The target was CutA, a divalent-cation tolerance protein from Burkholderiales. Its site in this work was a mostly helical surface bordered by loops.

Target sequence: MDDDVLLVMTNVPNLTVAKTVSRYLVGQGMAACVNIQPGVKSYYRWEGVIRQANETTLLVKTTRERYADVEAAIKALSPYDLPEIVALPVEQGLPAYLEWVRAETRAVTVIQTKK

Starting minibinder, 88 residues: GLAALLRAGSEEPLYSKEETMEVIRRYGPEFAAEFREFLEIPSGMIRDLLDILVELLKEAAPEERRDIFETYKGKLDRVRAAIERAAQ

Here is the predicted structure of the unmutated complex.
Amino acid sequence: MDDDVLLVMTNVPNLTVAKTVSRYLVGQGMAACVNIQPGVKSYYRWEGVIRQANETTLLVKTTRERYADVEAAIKALSPYDLPEIVALPVEQGLPAYLEWVRAETRAVTVIQTKK
Amino acid sequence: GLAALLRAGSEEPLYSKEETMEVIRRYGPEFAAEFREFLEIPSGMIRDLLDILVELLKEAAPEERRDIFETYKGKLDRVRAAIERAAQ
Repeated sequence: MDDDVLLVMTNVPNLTVAKTVSRYLVGQGMAACVNIQPGVKSYYRWEGVIRQANETTLLVKTTRERYADVEAAIKALSPYDLPEIVALPVEQGLPAYLEWVRAETRAVTVIQTKK
Repeated sequence: GLAALLRAGSEEPLYSKEETMEVIRRYGPEFAAEFREFLEIPSGMIRDLLDILVELLKEAAPEERRDIFETYKGKLDRVRAAIERAAQ
């Protein structure tokens, strides 16, 4: 369903990028909440070489309706050429919390009013 | 729509246009003319990218700054191009 709650995970290189991405997502109503987890060690193979990095993980609470906006924003703001972006459907949660996530991320049609 | 997304941004930019250009001139004067052009585009996404740029430049070692400028110039170029396409 479009209002299914998703947990979106992404990594960014440091706290500076993490804070800007988080402010953007929450400020635009694309996420209800973003948790910032610094101090993450990443190990991966890139261009045939095992590499490691210090990263910051973002846990983004959003909905299926807003996922494409979240993905586009992370791609635009992150310095990575291929940012790690994965989404997990939230199978269960406290109903009031899940409804809060839906309410805070519901898409808003731009309405021009002089009222 | 895509145009609205690309123009949207944080409600409160961290740095004024003047503050942004002061940092850019200080750390990468060869980039100043092009980055001033980005600031003239009415886009919150561009302002957010420039806020990240400023914060990264202030924390970076001197040898890291050129890469930071080039990375964010590429991102700003892509946002500008997308705004122009959406306006057609």

Nothing was measured; all structures and outcomes were computed predictions. Below, target residues are labelled as such, and all others belong to the binder.

## Design 1

From what the model said, alanine in place of Asp48, valine in place of Ile52 and lysine in place of Thr71 likely enhanced binding greatly. The start had no reliable docking position. Now Ala48 lay against target Tyr24 and Leu77, and Val52 against target Thr20. Lys71 formed a salt bridge with target Asp81 and hydrogen-bonded to the backbone of target Pro79. Removing a charge from a hydrophobic patch may have helped, though no edit was isolated. This became the running best.

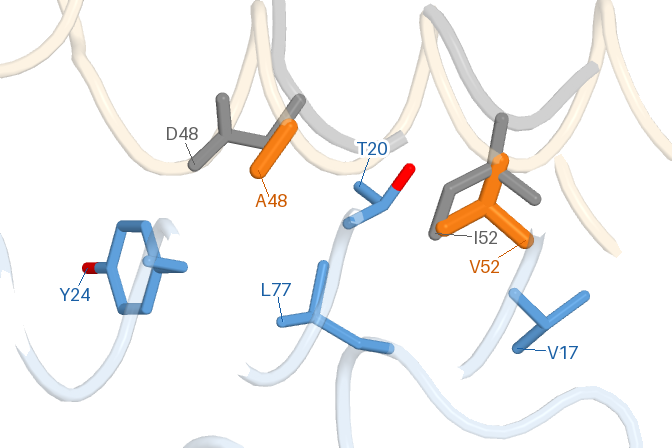
Valine in place of Ile52 and alanine in place of Asp48 (old gray, new orange), with target Val17, Thr20, Tyr24 and Leu77 (blue). Dashes in these pictures mark polar contacts in a single prediction; some don't hold up in repeat predictions, and the text doesn't count them.

## Design 2

Predicted affinity stayed about the same with glycine in place of Ala3, arginine in place of Glu12 and asparagine in place of Gly44. Position 3 remained out of steady contact, and position 12 kept its backbone hydrogen bond to target Arg23. Position 44 traded a glancing touch on target Tyr24 for packing against target Gln28. No edit was kept.

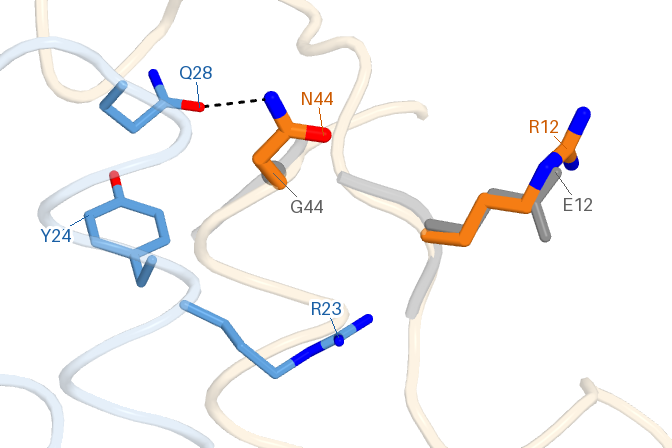
Arginine in place of Glu12 and asparagine in place of Gly44, with target Arg23, Tyr24 and Gln28.

## Design 3

According to the model, alanine in place of Gly44 and phenylalanine in place of Met45 sharply decreased binding. Met45 had nestled among target Tyr24, Ala73, Ala76 and Leu77; now the binder could not be placed reliably. A rigid ring may not fit there, though Ala44 could share the blame. Both edits were dropped.

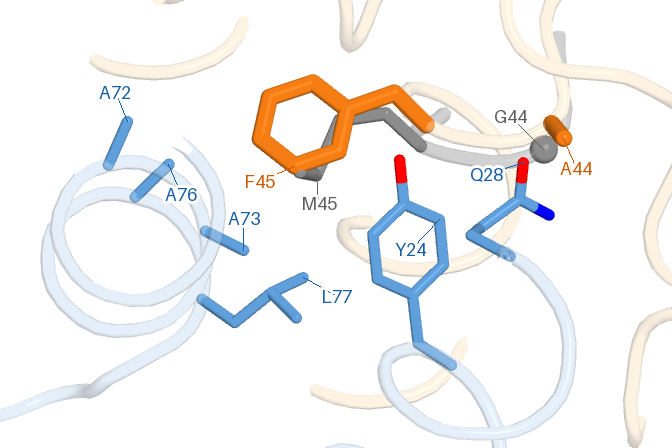
Phenylalanine in place of Met45 and alanine in place of Gly44, with target Tyr24, Ala73, Ala76 and Leu77.

## Design 4

Introducing tyrosine in place of Arg7, tyrosine in place of Glu59 and methionine in place of Lys75 greatly lowered predicted affinity. Arg7 had lacked steady contacts, but Glu59 had hydrogen-bonded to target Asn14, and binder Lys75 to the backbone of target Lys75, Ala76 and Ser78. Methionine's side chain cannot donate hydrogen bonds, which may explain why docking became uncertain. The running best stood.

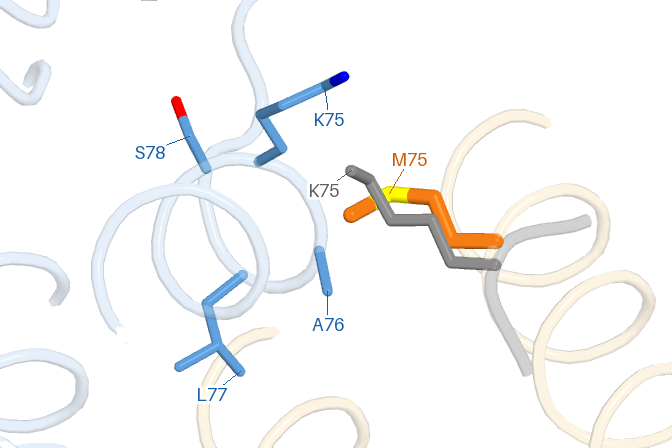
Methionine in place of binder Lys75, with target Lys75, Ala76, Leu77 and Ser78.

## Design 5

With glutamine in place of Leu14, tyrosine in place of Ala48 and tryptophan in place of Val52, modelled binding was greatly diminished. The old residues had covered target Thr20, Arg23, Tyr24 and Leu77. No dependable complex emerged, plausibly because two large rings crowded closely packed helices. The edits were discarded.

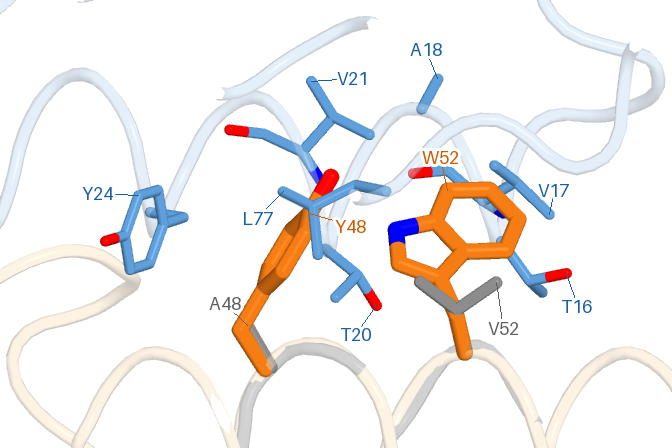
Tyrosine in place of Ala48 and tryptophan in place of Val52, overlaid on the earlier pose, with target Val17, Thr20, Tyr24 and Leu77.

## Design 6

The model indicated that aspartate in place of Ala8 and methionine in place of Leu49 likely enhanced binding. Position 8 made no lasting contact either way. Leu49 had met only target Leu77, whereas the longer, flexible methionine also reached target Ala76, a possible source of the gain. The binder shifted, losing Ala48's packing with target Leu77 and Lys75's with target Ala76. Both edits were carried forward.

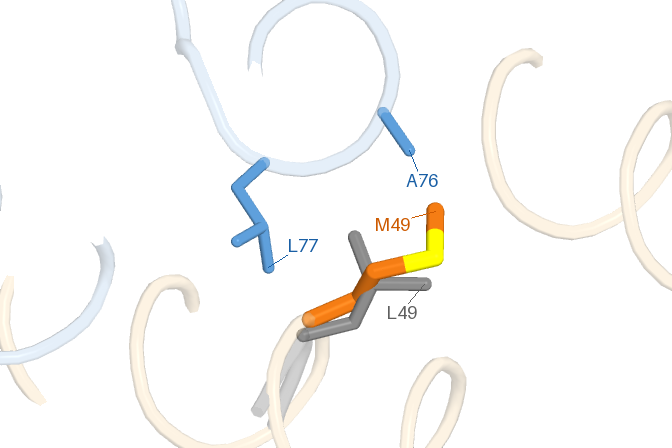
Methionine in place of Leu49, with target Ala76 and Leu77.

## Design 7

Predicted affinity went up with isoleucine in place of Met45. Isoleucine gave up target Ala73 but held target Tyr24, Ala76 and Leu77. Elsewhere, Ala4 gained packing against target Asp69, and Leu14 against target Arg23. The compact, branched side chain perhaps let the binder seat better. The edit was kept.

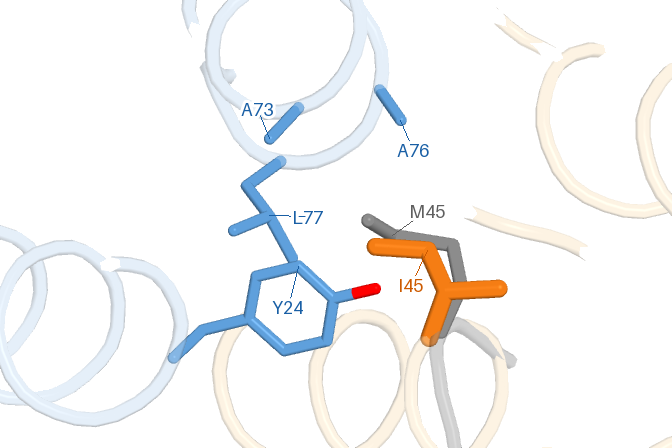
Isoleucine in place of Met45, with target Tyr24, Ala73, Ala76 and Leu77.

## Design 8

According to the model, tyrosine in place of Leu14 left binding essentially unaffected. Leucine had rested against target Arg23 and tyrosine only grazed it, suggesting a tolerant position. Leu14 stayed.

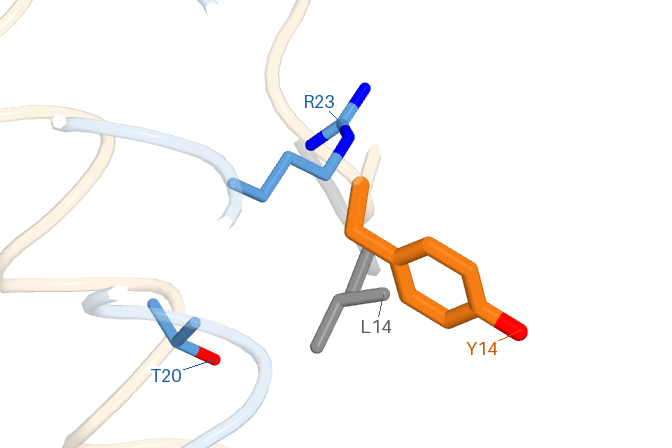
Tyrosine in place of Leu14, with target Thr20 and Arg23.

## Design 9

Introducing isoleucine in place of Val79 raised predicted affinity. Neither residue touched the target consistently, so contacts did not explain the gain. Ile79 joined the running best.

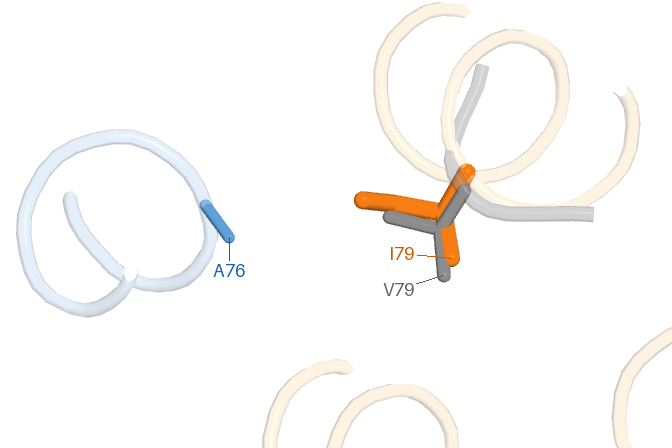
Isoleucine in place of Val79, with target Ala76.

## Design 10

With proline in place of Ala61, modelled binding was preserved. This loop position lay away from the target in both designs, and the edit was not adopted.

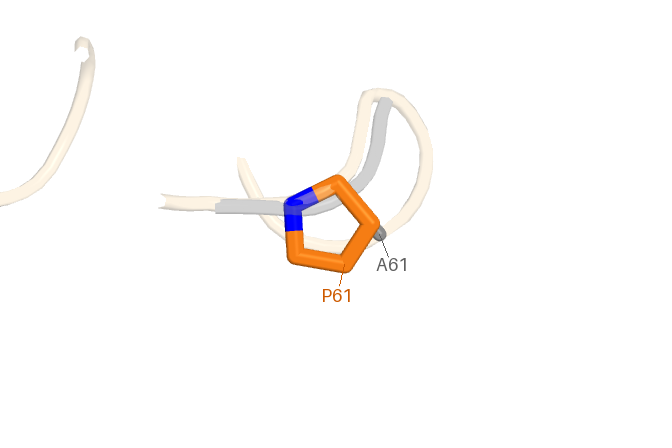
Proline in place of Ala61, with no target residue close enough to draw.

## Design 11

From what the model said, threonine in place of Glu12, aspartate in place of Ala48 and leucine in place of Tyr72 likely diminished binding severely. The binder's placement became unreliable. Ala48 had sat against target Tyr24, where burying a charge could be costly. Tyr72 had leaned on target Pro79 and hydrogen-bonded to the backbone of target Leu77, a bond leucine's side chain cannot make. The edits' effects were not separated, and none was kept.

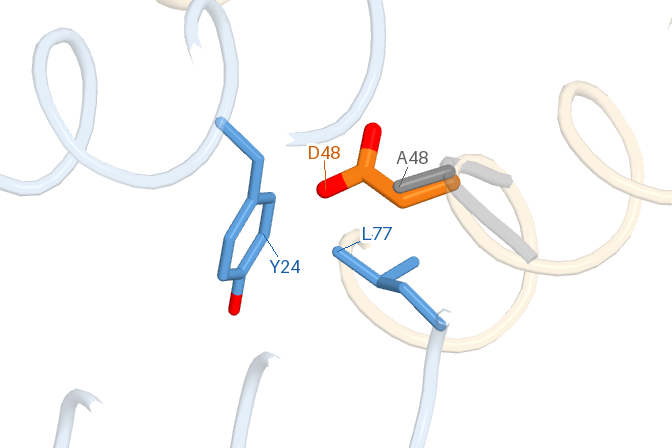
Aspartate in place of Ala48, overlaid on the earlier pose, with target Tyr24 and Leu77.

## Design 12

Predicted affinity went down with valine in place of Leu5 and threonine in place of both Gly44 and Ile79. The shorter valine lost leucine's packing against target Tyr24, Ala72 and Ala73, while Gly1 and Ala4 let go of target Asp69. Thr79 only brushed target Ala76. New hydrogen bonds from Thr44 to target Tyr24 and Glu59 to target Thr16 apparently did not compensate. The edits were dropped.

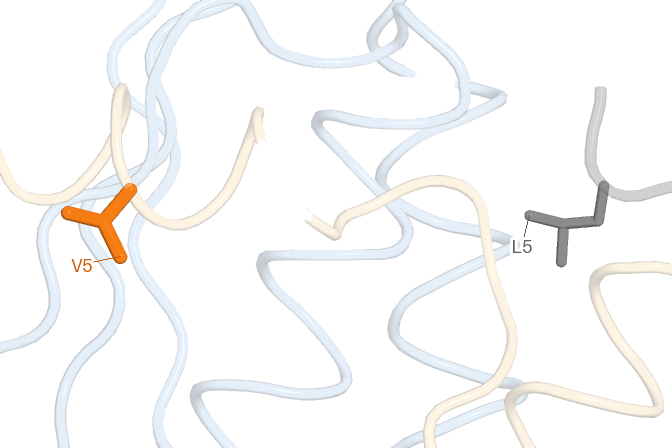
Valine in place of Leu5, with the old binder overlaid on the new pose and no target residue close enough to draw.

## Design 13

According to the model, glycine in place of Ala33 left binding about the same. Neither residue engaged the target steadily from the third helix. Ala33 stayed.

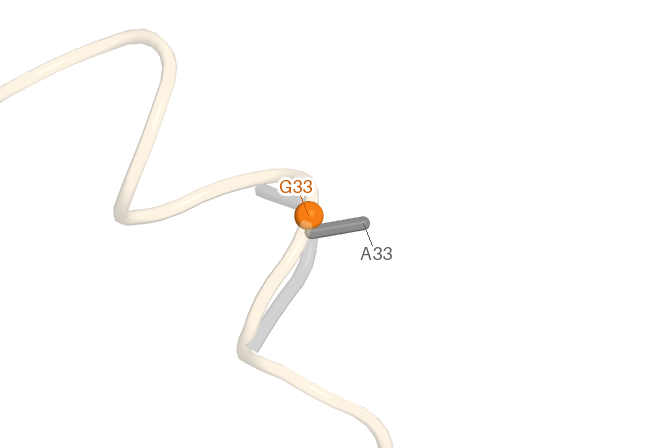
Glycine in place of Ala33, with no target residue close enough to draw.

## Design 14

Introducing aspartate in place of Glu59 kept predicted affinity about level. Both acids merely skimmed target Asn14, so chain length probably mattered little. Glu59 remained.

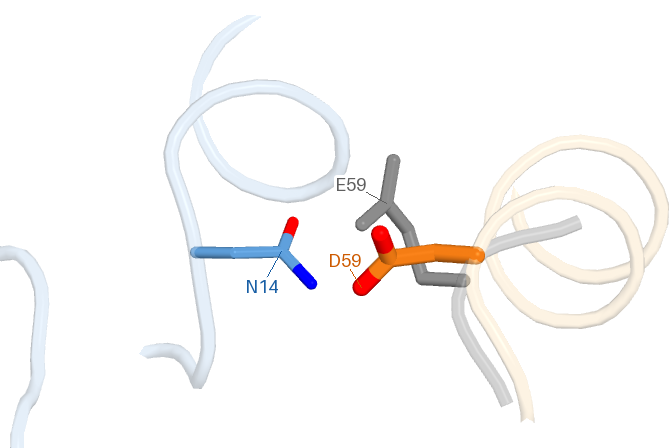
Aspartate in place of Glu59, with target Asn14.

## Design 15

With arginine in place of Gly1 and histidine in place of Glu59, modelled binding was greatly diminished. Gly1's backbone hydrogen bond to target Asp69 gave way to faint contact with target Ala68 and Asp69. Position 59 lost its light touch on target Asn14, and Val52 and Leu56 came off target Val17. The interface seemingly loosened in both regions, and neither edit was kept.

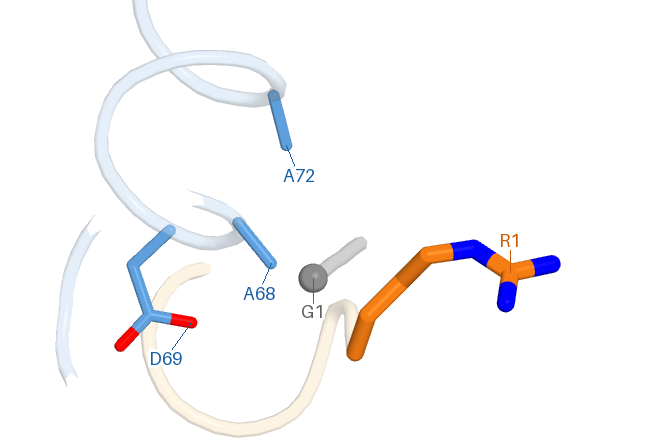
Arginine in place of Gly1, with target Ala68, Asp69 and Ala72.

## Design 16

The model indicated that serine in place of Gly1, valine in place of Glu11 and alanine in place of Glu55 likely enhanced binding. Ser1 retained the backbone hydrogen bond to target Asp69, adding a side-chain bond to it and a backbone-to-backbone bond with target Ala68. Position 11 lost a salt bridge to target Arg23 but stayed against target Tyr24, and position 55 stayed against target Thr16. Asp8 settled onto target Tyr24, while the backbones of Gly9 and Ser10 hydrogen-bonded to target Gln28. A better-anchored N-terminal segment may account for the gain. All three edits were carried forward.

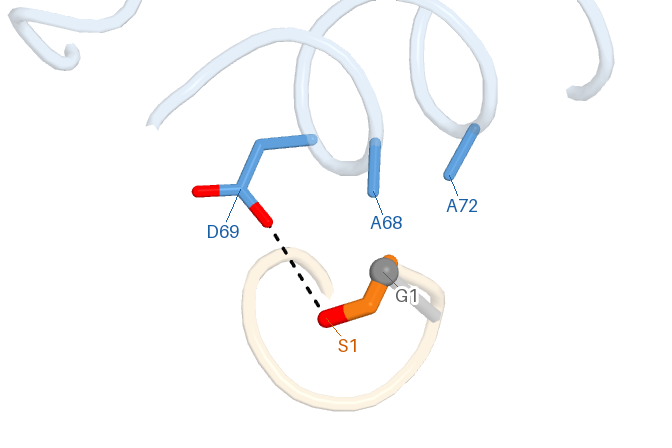
Serine in place of Gly1, with target Ala68, Asp69 and Ala72.

## Design 17

Predicted affinity fell steeply with methionine in place of Leu5, threonine in place of Gly9 and leucine in place of Lys71. Met5 held only target Ala73, and Thr9 lost the bond to target Gln28. Leu71 still met target Pro79, but without lysine's hydrogen bond or its salt bridge to target Asp81. Ser1 and Ala4 also shed contacts. Any of these losses could have contributed, and the running best stood.

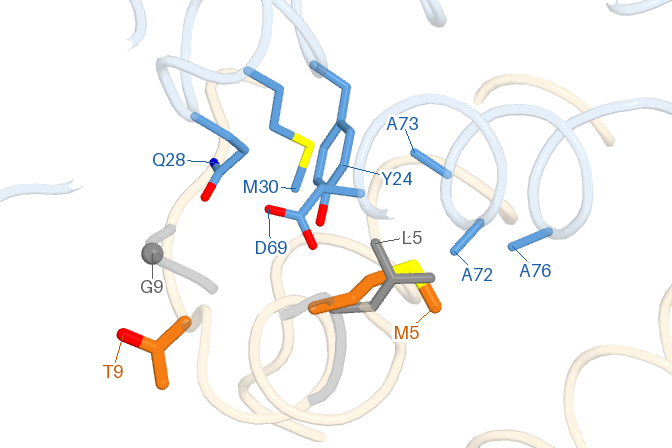
Methionine in place of Leu5 and threonine in place of Gly9, with target Tyr24, Gln28, Ala72 and Ala73.

## Design 18

According to the model, tyrosine in place of Leu14, phenylalanine in place of Ala48 and methionine in place of Val52 decreased binding. Tyr14 swapped target Thr20 for target Lys19, Phe48 added target Arg23, and Met52 kept valine's partners. Val11 and Glu59 gained contacts, but Asp8 lost target Tyr24 and Ser10 its bond to target Gln28. Since Tyr14 alone had been neutral earlier, bulk at 48 or 52 may have displaced that loop. The edits were discarded.

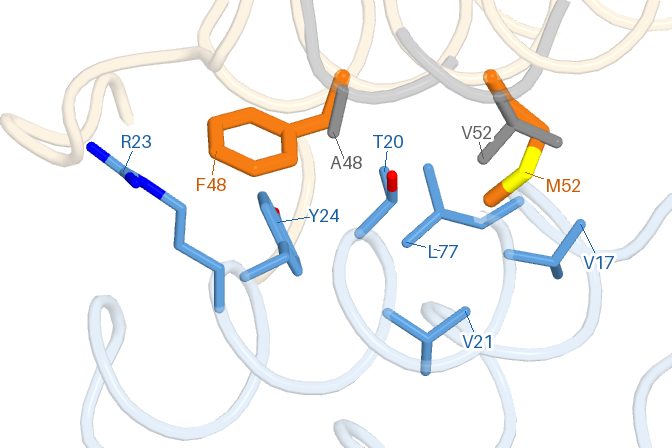
Methionine in place of Val52 and phenylalanine in place of Ala48, with target Val17, Thr20, Arg23, Tyr24 and Leu77.

## What the predictions favored

Design 16 was the overall best, with a confidently modelled interface and far better predicted binding than the start.

Final sequence: SLAALLRDGSVEPLYSKEETMEVIRRYGPEFAAEFREFLEIPSGIIRAMLDVLVALLKEAAPEERRDIFEKYKGKLDRIRAAIERAAQ

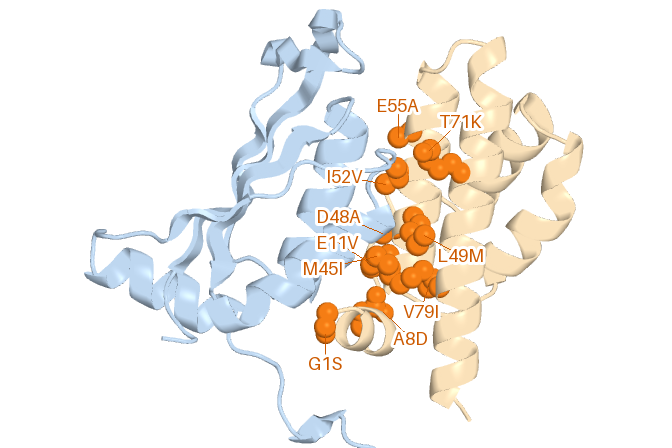
The final complex, with the target pale blue, the binder pale orange and side chains that differ from the start as orange spheres.

The predictions favored an aliphatic core of modest size. Ile45, Ala48, Met49 and Val52 on the fourth helix covered target Val17, Thr20, Tyr24, Ala76 and Leu77, while Leu5 spanned target Tyr24, Ala72 and Ala73. Around it they favored hydrogen-bond donors: a small Ser1 at target Asp69, a positive Lys71 at target Asp81, and Tyr72 and Lys75 along the target backbone. The binder's loop at 8–12 added bonds to target Arg23, Tyr24 and Gln28.

They disfavored aromatic rings at 45, 48 and 52, aspartate at 48, arginine at 1, replacing Leu5, and nonpolar residues at 71, 72 and 75. Each of these cautions came from combined edits and remains an inference.